# Designing a minibinder for a Zooshikellaceae phage protein

A surface that mixes greasy and polar side chains poses an awkward problem: a binder must cover the hydrophobic patches without burying polar groups that then lack partners. The target here, a phage protein from Zooshikellaceae (possibly a single domain), offered such a surface, with leucine and methionine lying among histidine, amides and lysines. All structures and binding effects below were computed, and none was measured.

Target sequence: MSEQKYTLTINDQELTFVITVENFNYFVGGVNQKNKLSMAHNFCMQTVVENDKDALKALLKLPSVSIQIAEALIEAYVPQVNIMVKPVPTTASN

Starting binder, 85 residues: AREKYRRALLGLLERVIERLEAEGLADSPRLIEDARNIMDFIRDADDAEYLFLLVKSFISDSPEFVAEVEAIYAEFLREEAAEAA

From the binder's second helix, R30 lay against target Y26, D34 met N42 and Q46, and F41 covered H41, L60 and K61. From its third helix, Y50 and L54 touched target L37, while S57 hydrogen-bonded to the backbone between K34 and S38. Each mutant was made from, and compared with, the best design so far, called the template. Mutations always refer to the binder.

## 1. F41W and L53N

For this binder, F41W with L53N was predicted to be binding-neutral. The larger indole kept target H41 and L60 and reached M45 and K57, but gave up K61, which also lost its hydrogen bond to the binder's D44 backbone. Position 53 only grazed target L37 either way. Gains and losses may have cancelled, and the template stayed.

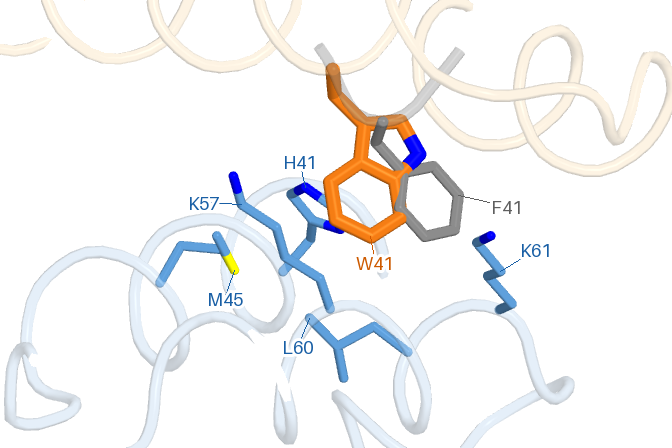
F41W beside target H41, M45, K57, L60 and K61, with the old side chain gray, the new one orange and target residues blue. Here and below, any dashes link polar atoms that lie close in one sampled model; the discussion ignores those that don't recur across predictions.

## 2. D34S and D40Y

The D34S/D40Y mutant's predicted grip was far looser than before, and it had no reliable pose. D34 had rested on target N42 and hydrogen-bonded to Q46, a reach that serine may lack. D40 had made no steady contact, though a bulky tyrosine there could also have interfered.

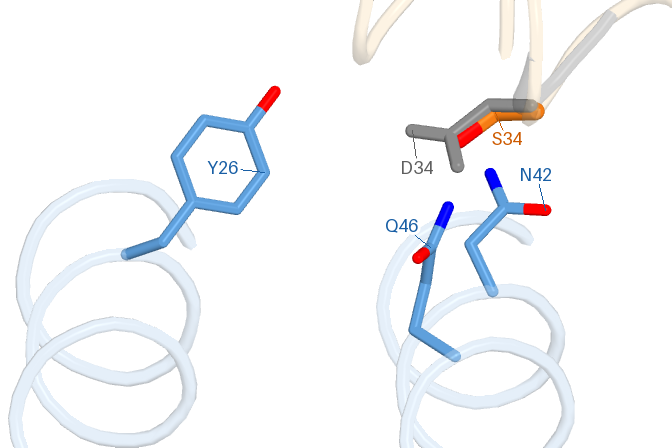
D34S overlaid on the template's pose, near target Y26, N42 and Q46.

## 3. D34H and Y50F

Next came D34H with Y50F, and the predicted call was greatly reduced binding. No trustworthy complex emerged. Histidine replaced the carboxylate that bonded to target Q46, while phenylalanine removed the hydroxyl from the ring touching L37. A second setback involving D34 suggested that it mattered, without isolating it.

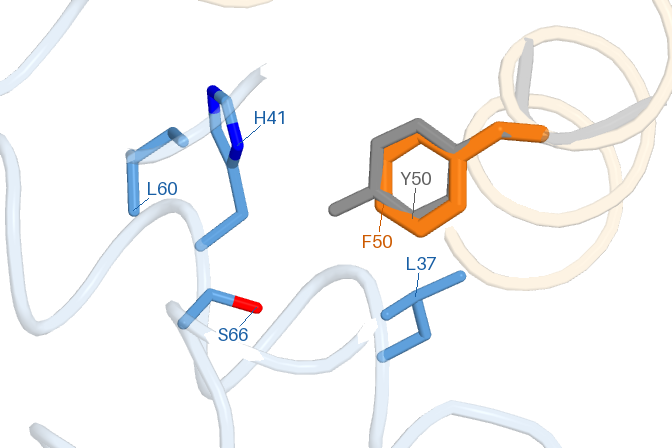
Y50F overlaid on the template's pose, near target L37, H41, L60 and S66.

## 4. R30F and F41S

In a word, the prediction for R30F with F41S was worse, and by a wide margin. F30 still lay against target Y26. S41 gained a hydrogen bond to target H41 but surrendered the ring's packing, and the binder's backbone links to K61 and L37 disappeared. Lost packing or the missing arginine charge could have been responsible.

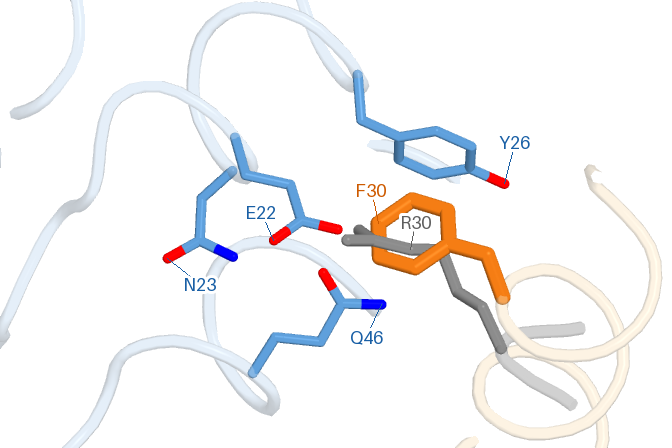
R30F with target E22, N23, Y26 and Q46.

## 5. E33K and F41T

There was reason to expect that E33K with F41T made binding stronger. T41 exchanged aromatic packing for a hydrogen bond to target H41. Although the D44 backbone bond was lost, binder N37 now met target M45, and A45 and Y50 met K61. Position 33 went from brushing Q46 to no steady contact.

The smaller residue perhaps let its neighbours settle closer. Serine had made the same hydrogen bond, so threonine's methyl group or the different accompanying mutation may explain the contrast. This mutant became the template.

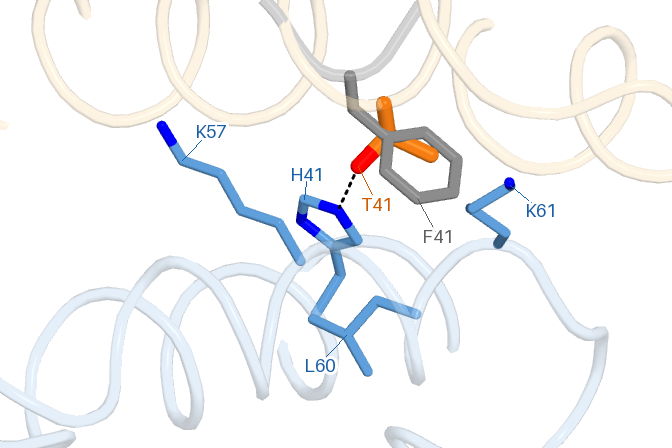
F41T with target H41, K57, L60 and K61.

## 6. S57Y and S60L

For this binder, S57Y with S60L was predicted to hinder binding severely, leaving no credible pose. S57 had nestled against the backbone of target K34, N35 and S38, where a tyrosine probably had too little room. Leucine also replaced the small polar residue that had touched K34.

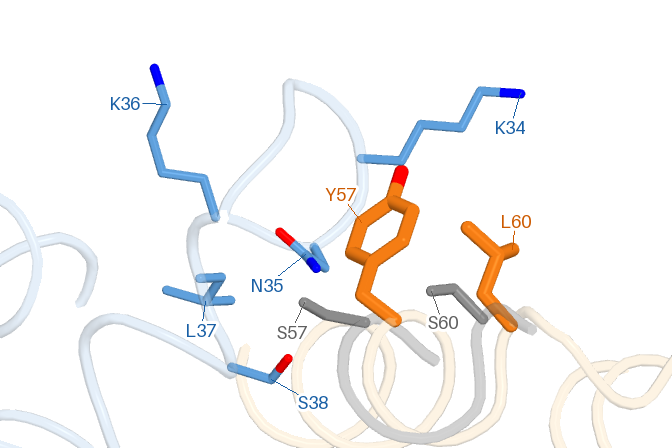
S57Y and S60L beside target K34, N35, K36, L37 and S38.

## 7. I38V and A48G

The I38V/A48G mutant's modelled grip was no tighter or looser than before. Valine, one carbon shorter, reduced packing on target N42 to light touches of N42 and H41. Position 48 had no steady contact in either form. Both trims seemed tolerable, but neither was carried forward.

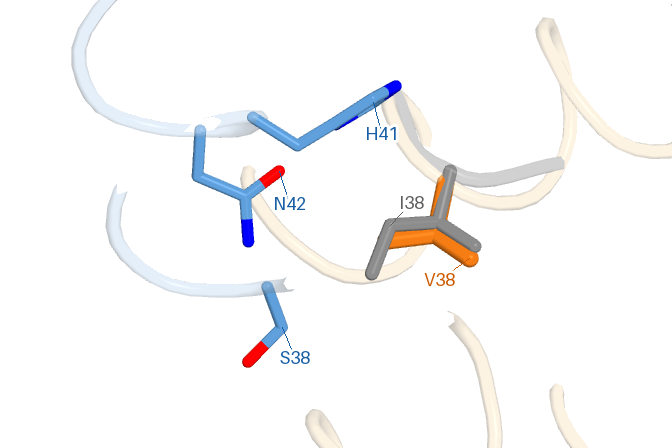
I38V with target S38, H41 and N42.

## 8. T41V and D44N

For T41V with D44N, the predicted call was sharply reduced binding. Valine has nearly threonine's shape but no hydroxyl, so it touched target H41 without hydrogen-bonding. N44 still lay against K61, but without a negative charge to complement the lysine. Either polar loss could have been costly.

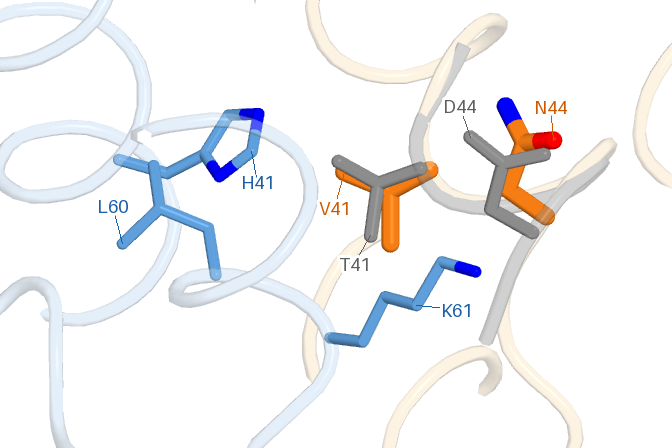
T41V and D44N with target H41, L60 and K61.

## 9. S57Q and F58I

Summed up briefly, S57Q with F58I was predicted to be much worse. Glutamine bonded to the backbone of target L37 and S38, but lost serine's bonds to K34, N35 and the S38 side chain. I58 only skimmed S38 and N42, whereas F58 had packed and backbone-bonded to S38. The longer glutamine may have held the helix away.

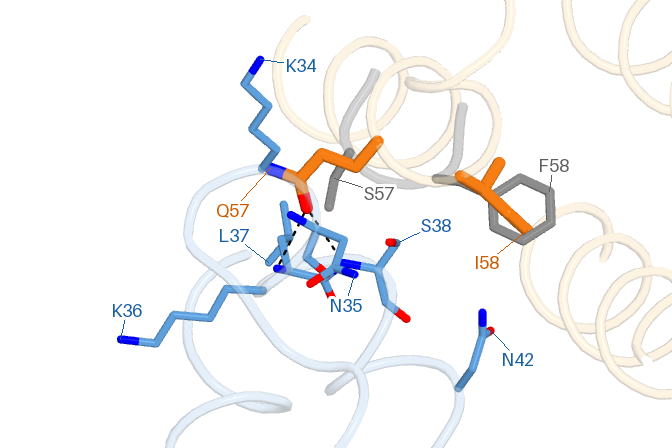
S57Q and F58I with target K34, N35, K36, L37, S38 and N42.

## 10. I38V and S57Q

There was reason to expect far weaker binding from I38V with S57Q, for which no dependable pose was found. Because I38V had been tolerated in mutant 7, suspicion fell mainly on glutamine crowding the target backbone around N35 and S38.

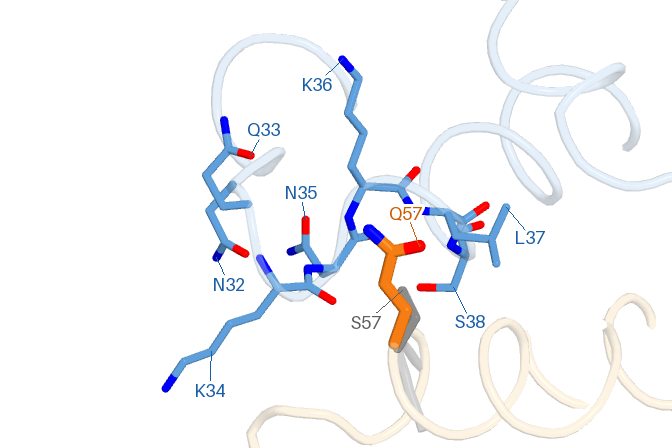
S57Q overlaid on the template's pose, along target N32 through S38.

## 11. N37A and A45D

For this binder, N37A with A45D was predicted to hinder binding badly, and its placement was uncertain. Alanine shortened the side chain that had touched target M45. Aspartate beside K61 might look attractive, but it put a bulkier, charged group where a methyl had packed. The two effects could not be separated.

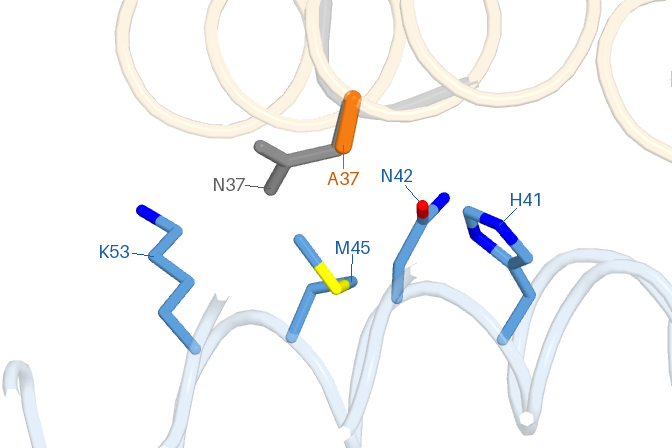
N37A overlaid on the template's pose, near target H41, N42, M45 and K53.

## 12. L31Y and N37Q

The L31Y/N37Q mutant's computed grip was much looser. Y31 packed against target Y26, which leucine had hardly reached, and binder D34 gained contacts there too. Q37 retained M45. However, the salt bridge to target K57 passed from D40 to D44, and both D44 and A45 left K61. Extra bulk may have shifted the helix, helping one end at the other's expense.

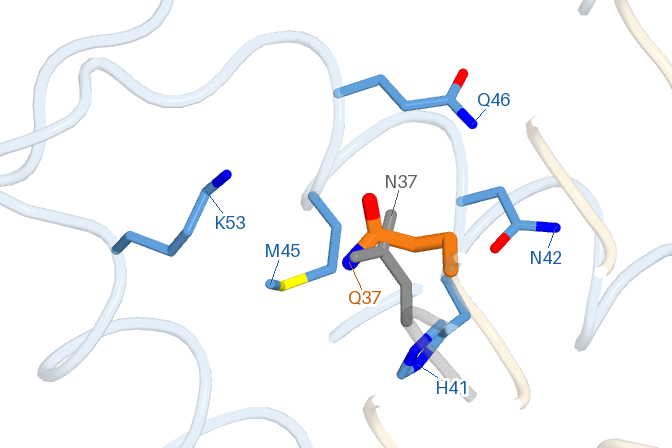
N37Q with target H41, N42, M45, Q46 and K53.

## 13. T41I and S57A

With T41I and S57A, the predicted call was a steep drop in binding, with no convincing pose. Each mutation removed a hydroxyl, one bonded to target H41 and the other to the region around S38. The result echoed mutant 8, which had also put a hydrophobic residue in place of T41.

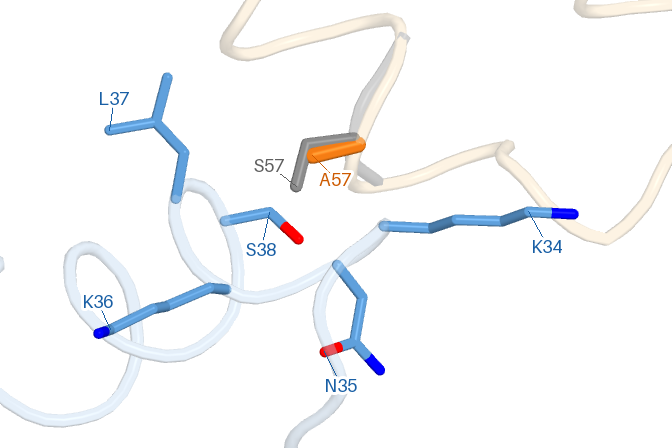
S57A overlaid on the template's pose, along target K34 through S38.

## 14. Y50R and L54F

The short verdict on Y50R with L54F was far worse predicted binding, again without a settled pose. Y50 had spanned target L37, K61, L62 and P63 and hydrogen-bonded to the L60 backbone. Arginine removed that ring and brought positive charge near K61, while phenylalanine may have overfilled leucine's place against L37, S38 and H41.

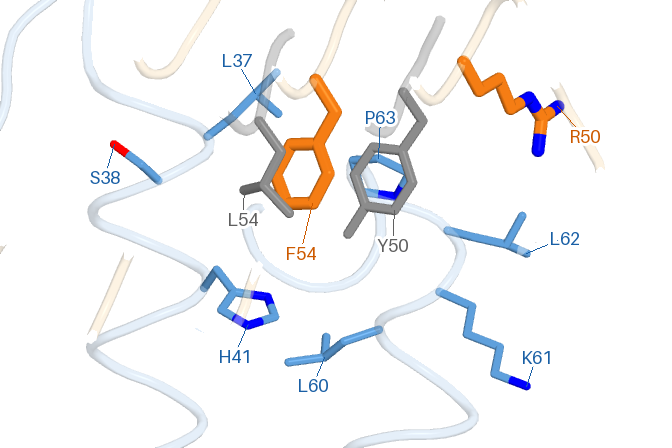
Y50R and L54F with target L37, S38, H41 and L60 through P63.

## 15. D40N and D44F

There was reason to expect that D40N with D44F made binding much weaker, and the model could not place it reliably. D40 had formed a salt bridge with target K57, and D44 had rested on K61. Removing both carboxylates plausibly erased much of the attraction to these lysines.

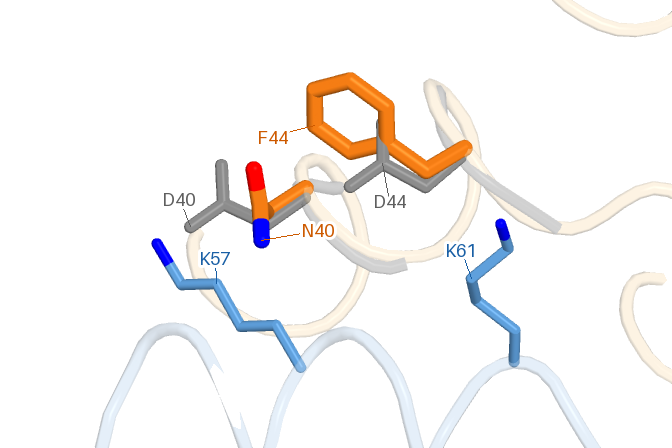
D40N and D44F overlaid on the template's pose, near target K57 and K61.

## 16. K33Q and D44E

For this binder, K33Q with D44E was predicted to help binding. The contacts did not explain why: position 33 still had no steady partner, and E44 touched target K61 as D44 had. Glutamate's longer reach, its better helix propensity or the removal of a positive charge might have contributed. Both mutations entered the template.

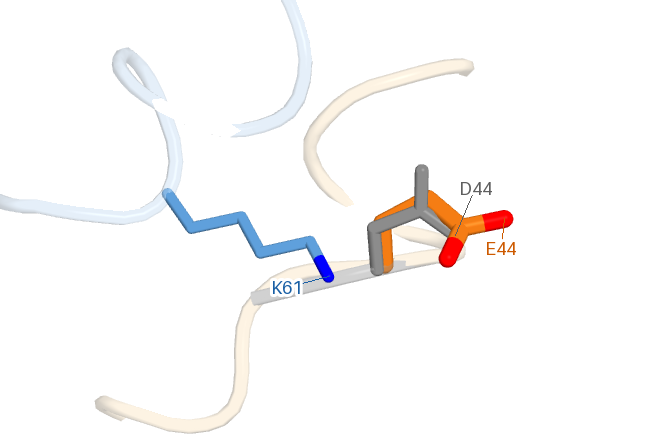
D44E beside target K61.

## 17. L53E and S57G

The L53E/S57G mutant's predicted grip was about as tight as before. Glycine gave up serine's hydrogen bonds and only brushed target K34, N35 and S38, and binder F58 stopped packing on S38. Position 53 remained marginal, while binder D47 gained contact with P63. Small size may therefore have mattered more at 57 than the hydroxyl, although compensation was possible. The template was unchanged.

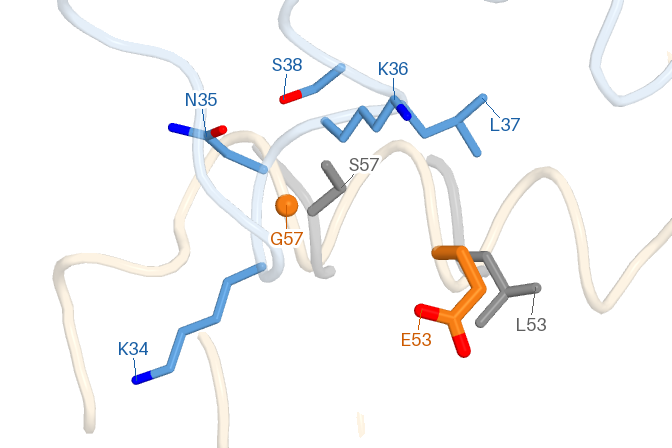
S57G and L53E with target K34, N35, K36, L37 and S38.

## 18. D40K and S57N

For D40K with S57N, the predicted call was heavily reduced binding, with no well-defined pose. Lysine replaced the salt-bridge partner of target K57 with a like charge, and asparagine added bulk beside the N35 and S38 backbone. Either could have disrupted the fit.

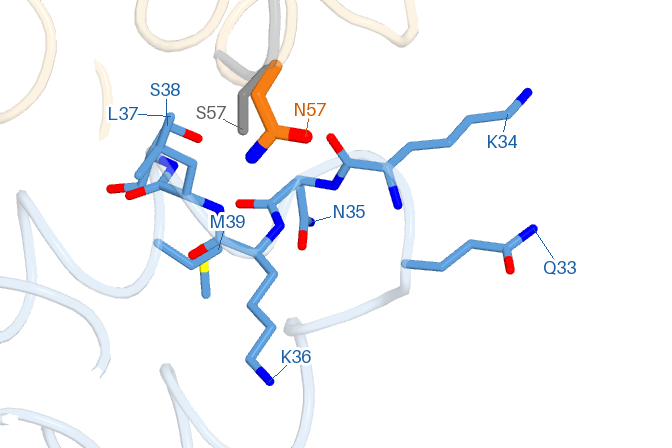
S57N overlaid on the template's pose, along target Q33 through M39.

## The final design

The best design was mutant 16, which differed from the start by E33Q, F41T and D44E. Its predicted binding was far better than the starting binder's, and its interface was modelled with confidence.

Final sequence: AREKYRRALLGLLERVIERLEAEGLADSPRLIQDARNIMDTIREADDAEYLFLLVKSFISDSPEFVAEVEAIYAEFLREEAAEAA

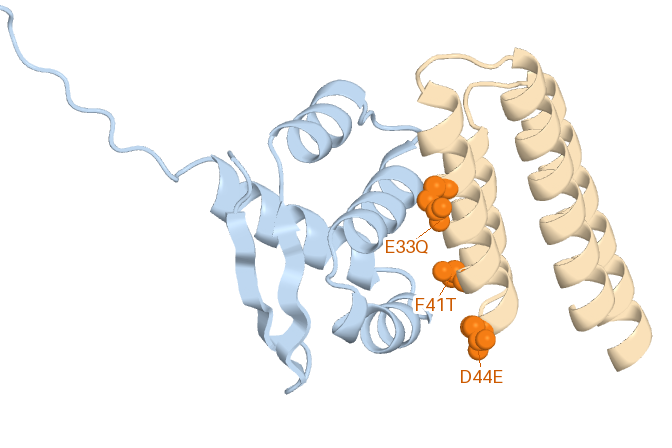
The final complex, with the target pale blue, the binder pale orange and side chains that differ from the start as orange spheres.

## What this target wants

Because mutations came in pairs, preferences at single positions remained inferences. On the binder's second helix, the predictions favored threonine at 41, hydrogen-bonding to target H41, and acidic residues at 40 and 44, facing K57 and K61. They also favored keeping R30 by target E22 and Y26, D34 by N42 and Q46, N37 against M45, and the small A45 against K61.

On the third helix, they favored Y50 across target L37 and the K61–P63 stretch, a medium-sized hydrophobic residue such as leucine at 54, and F58 against S38. Position 57 suited serine, with glycine tolerated. Binder positions 38, 48 and 53 appeared more forgiving.

The changes to avoid, according to these predictions, were enlarging 57, replacing T41 with valine or isoleucine, removing the negative charges opposite the lysines, and adding bulk that gained one contact while displacing others.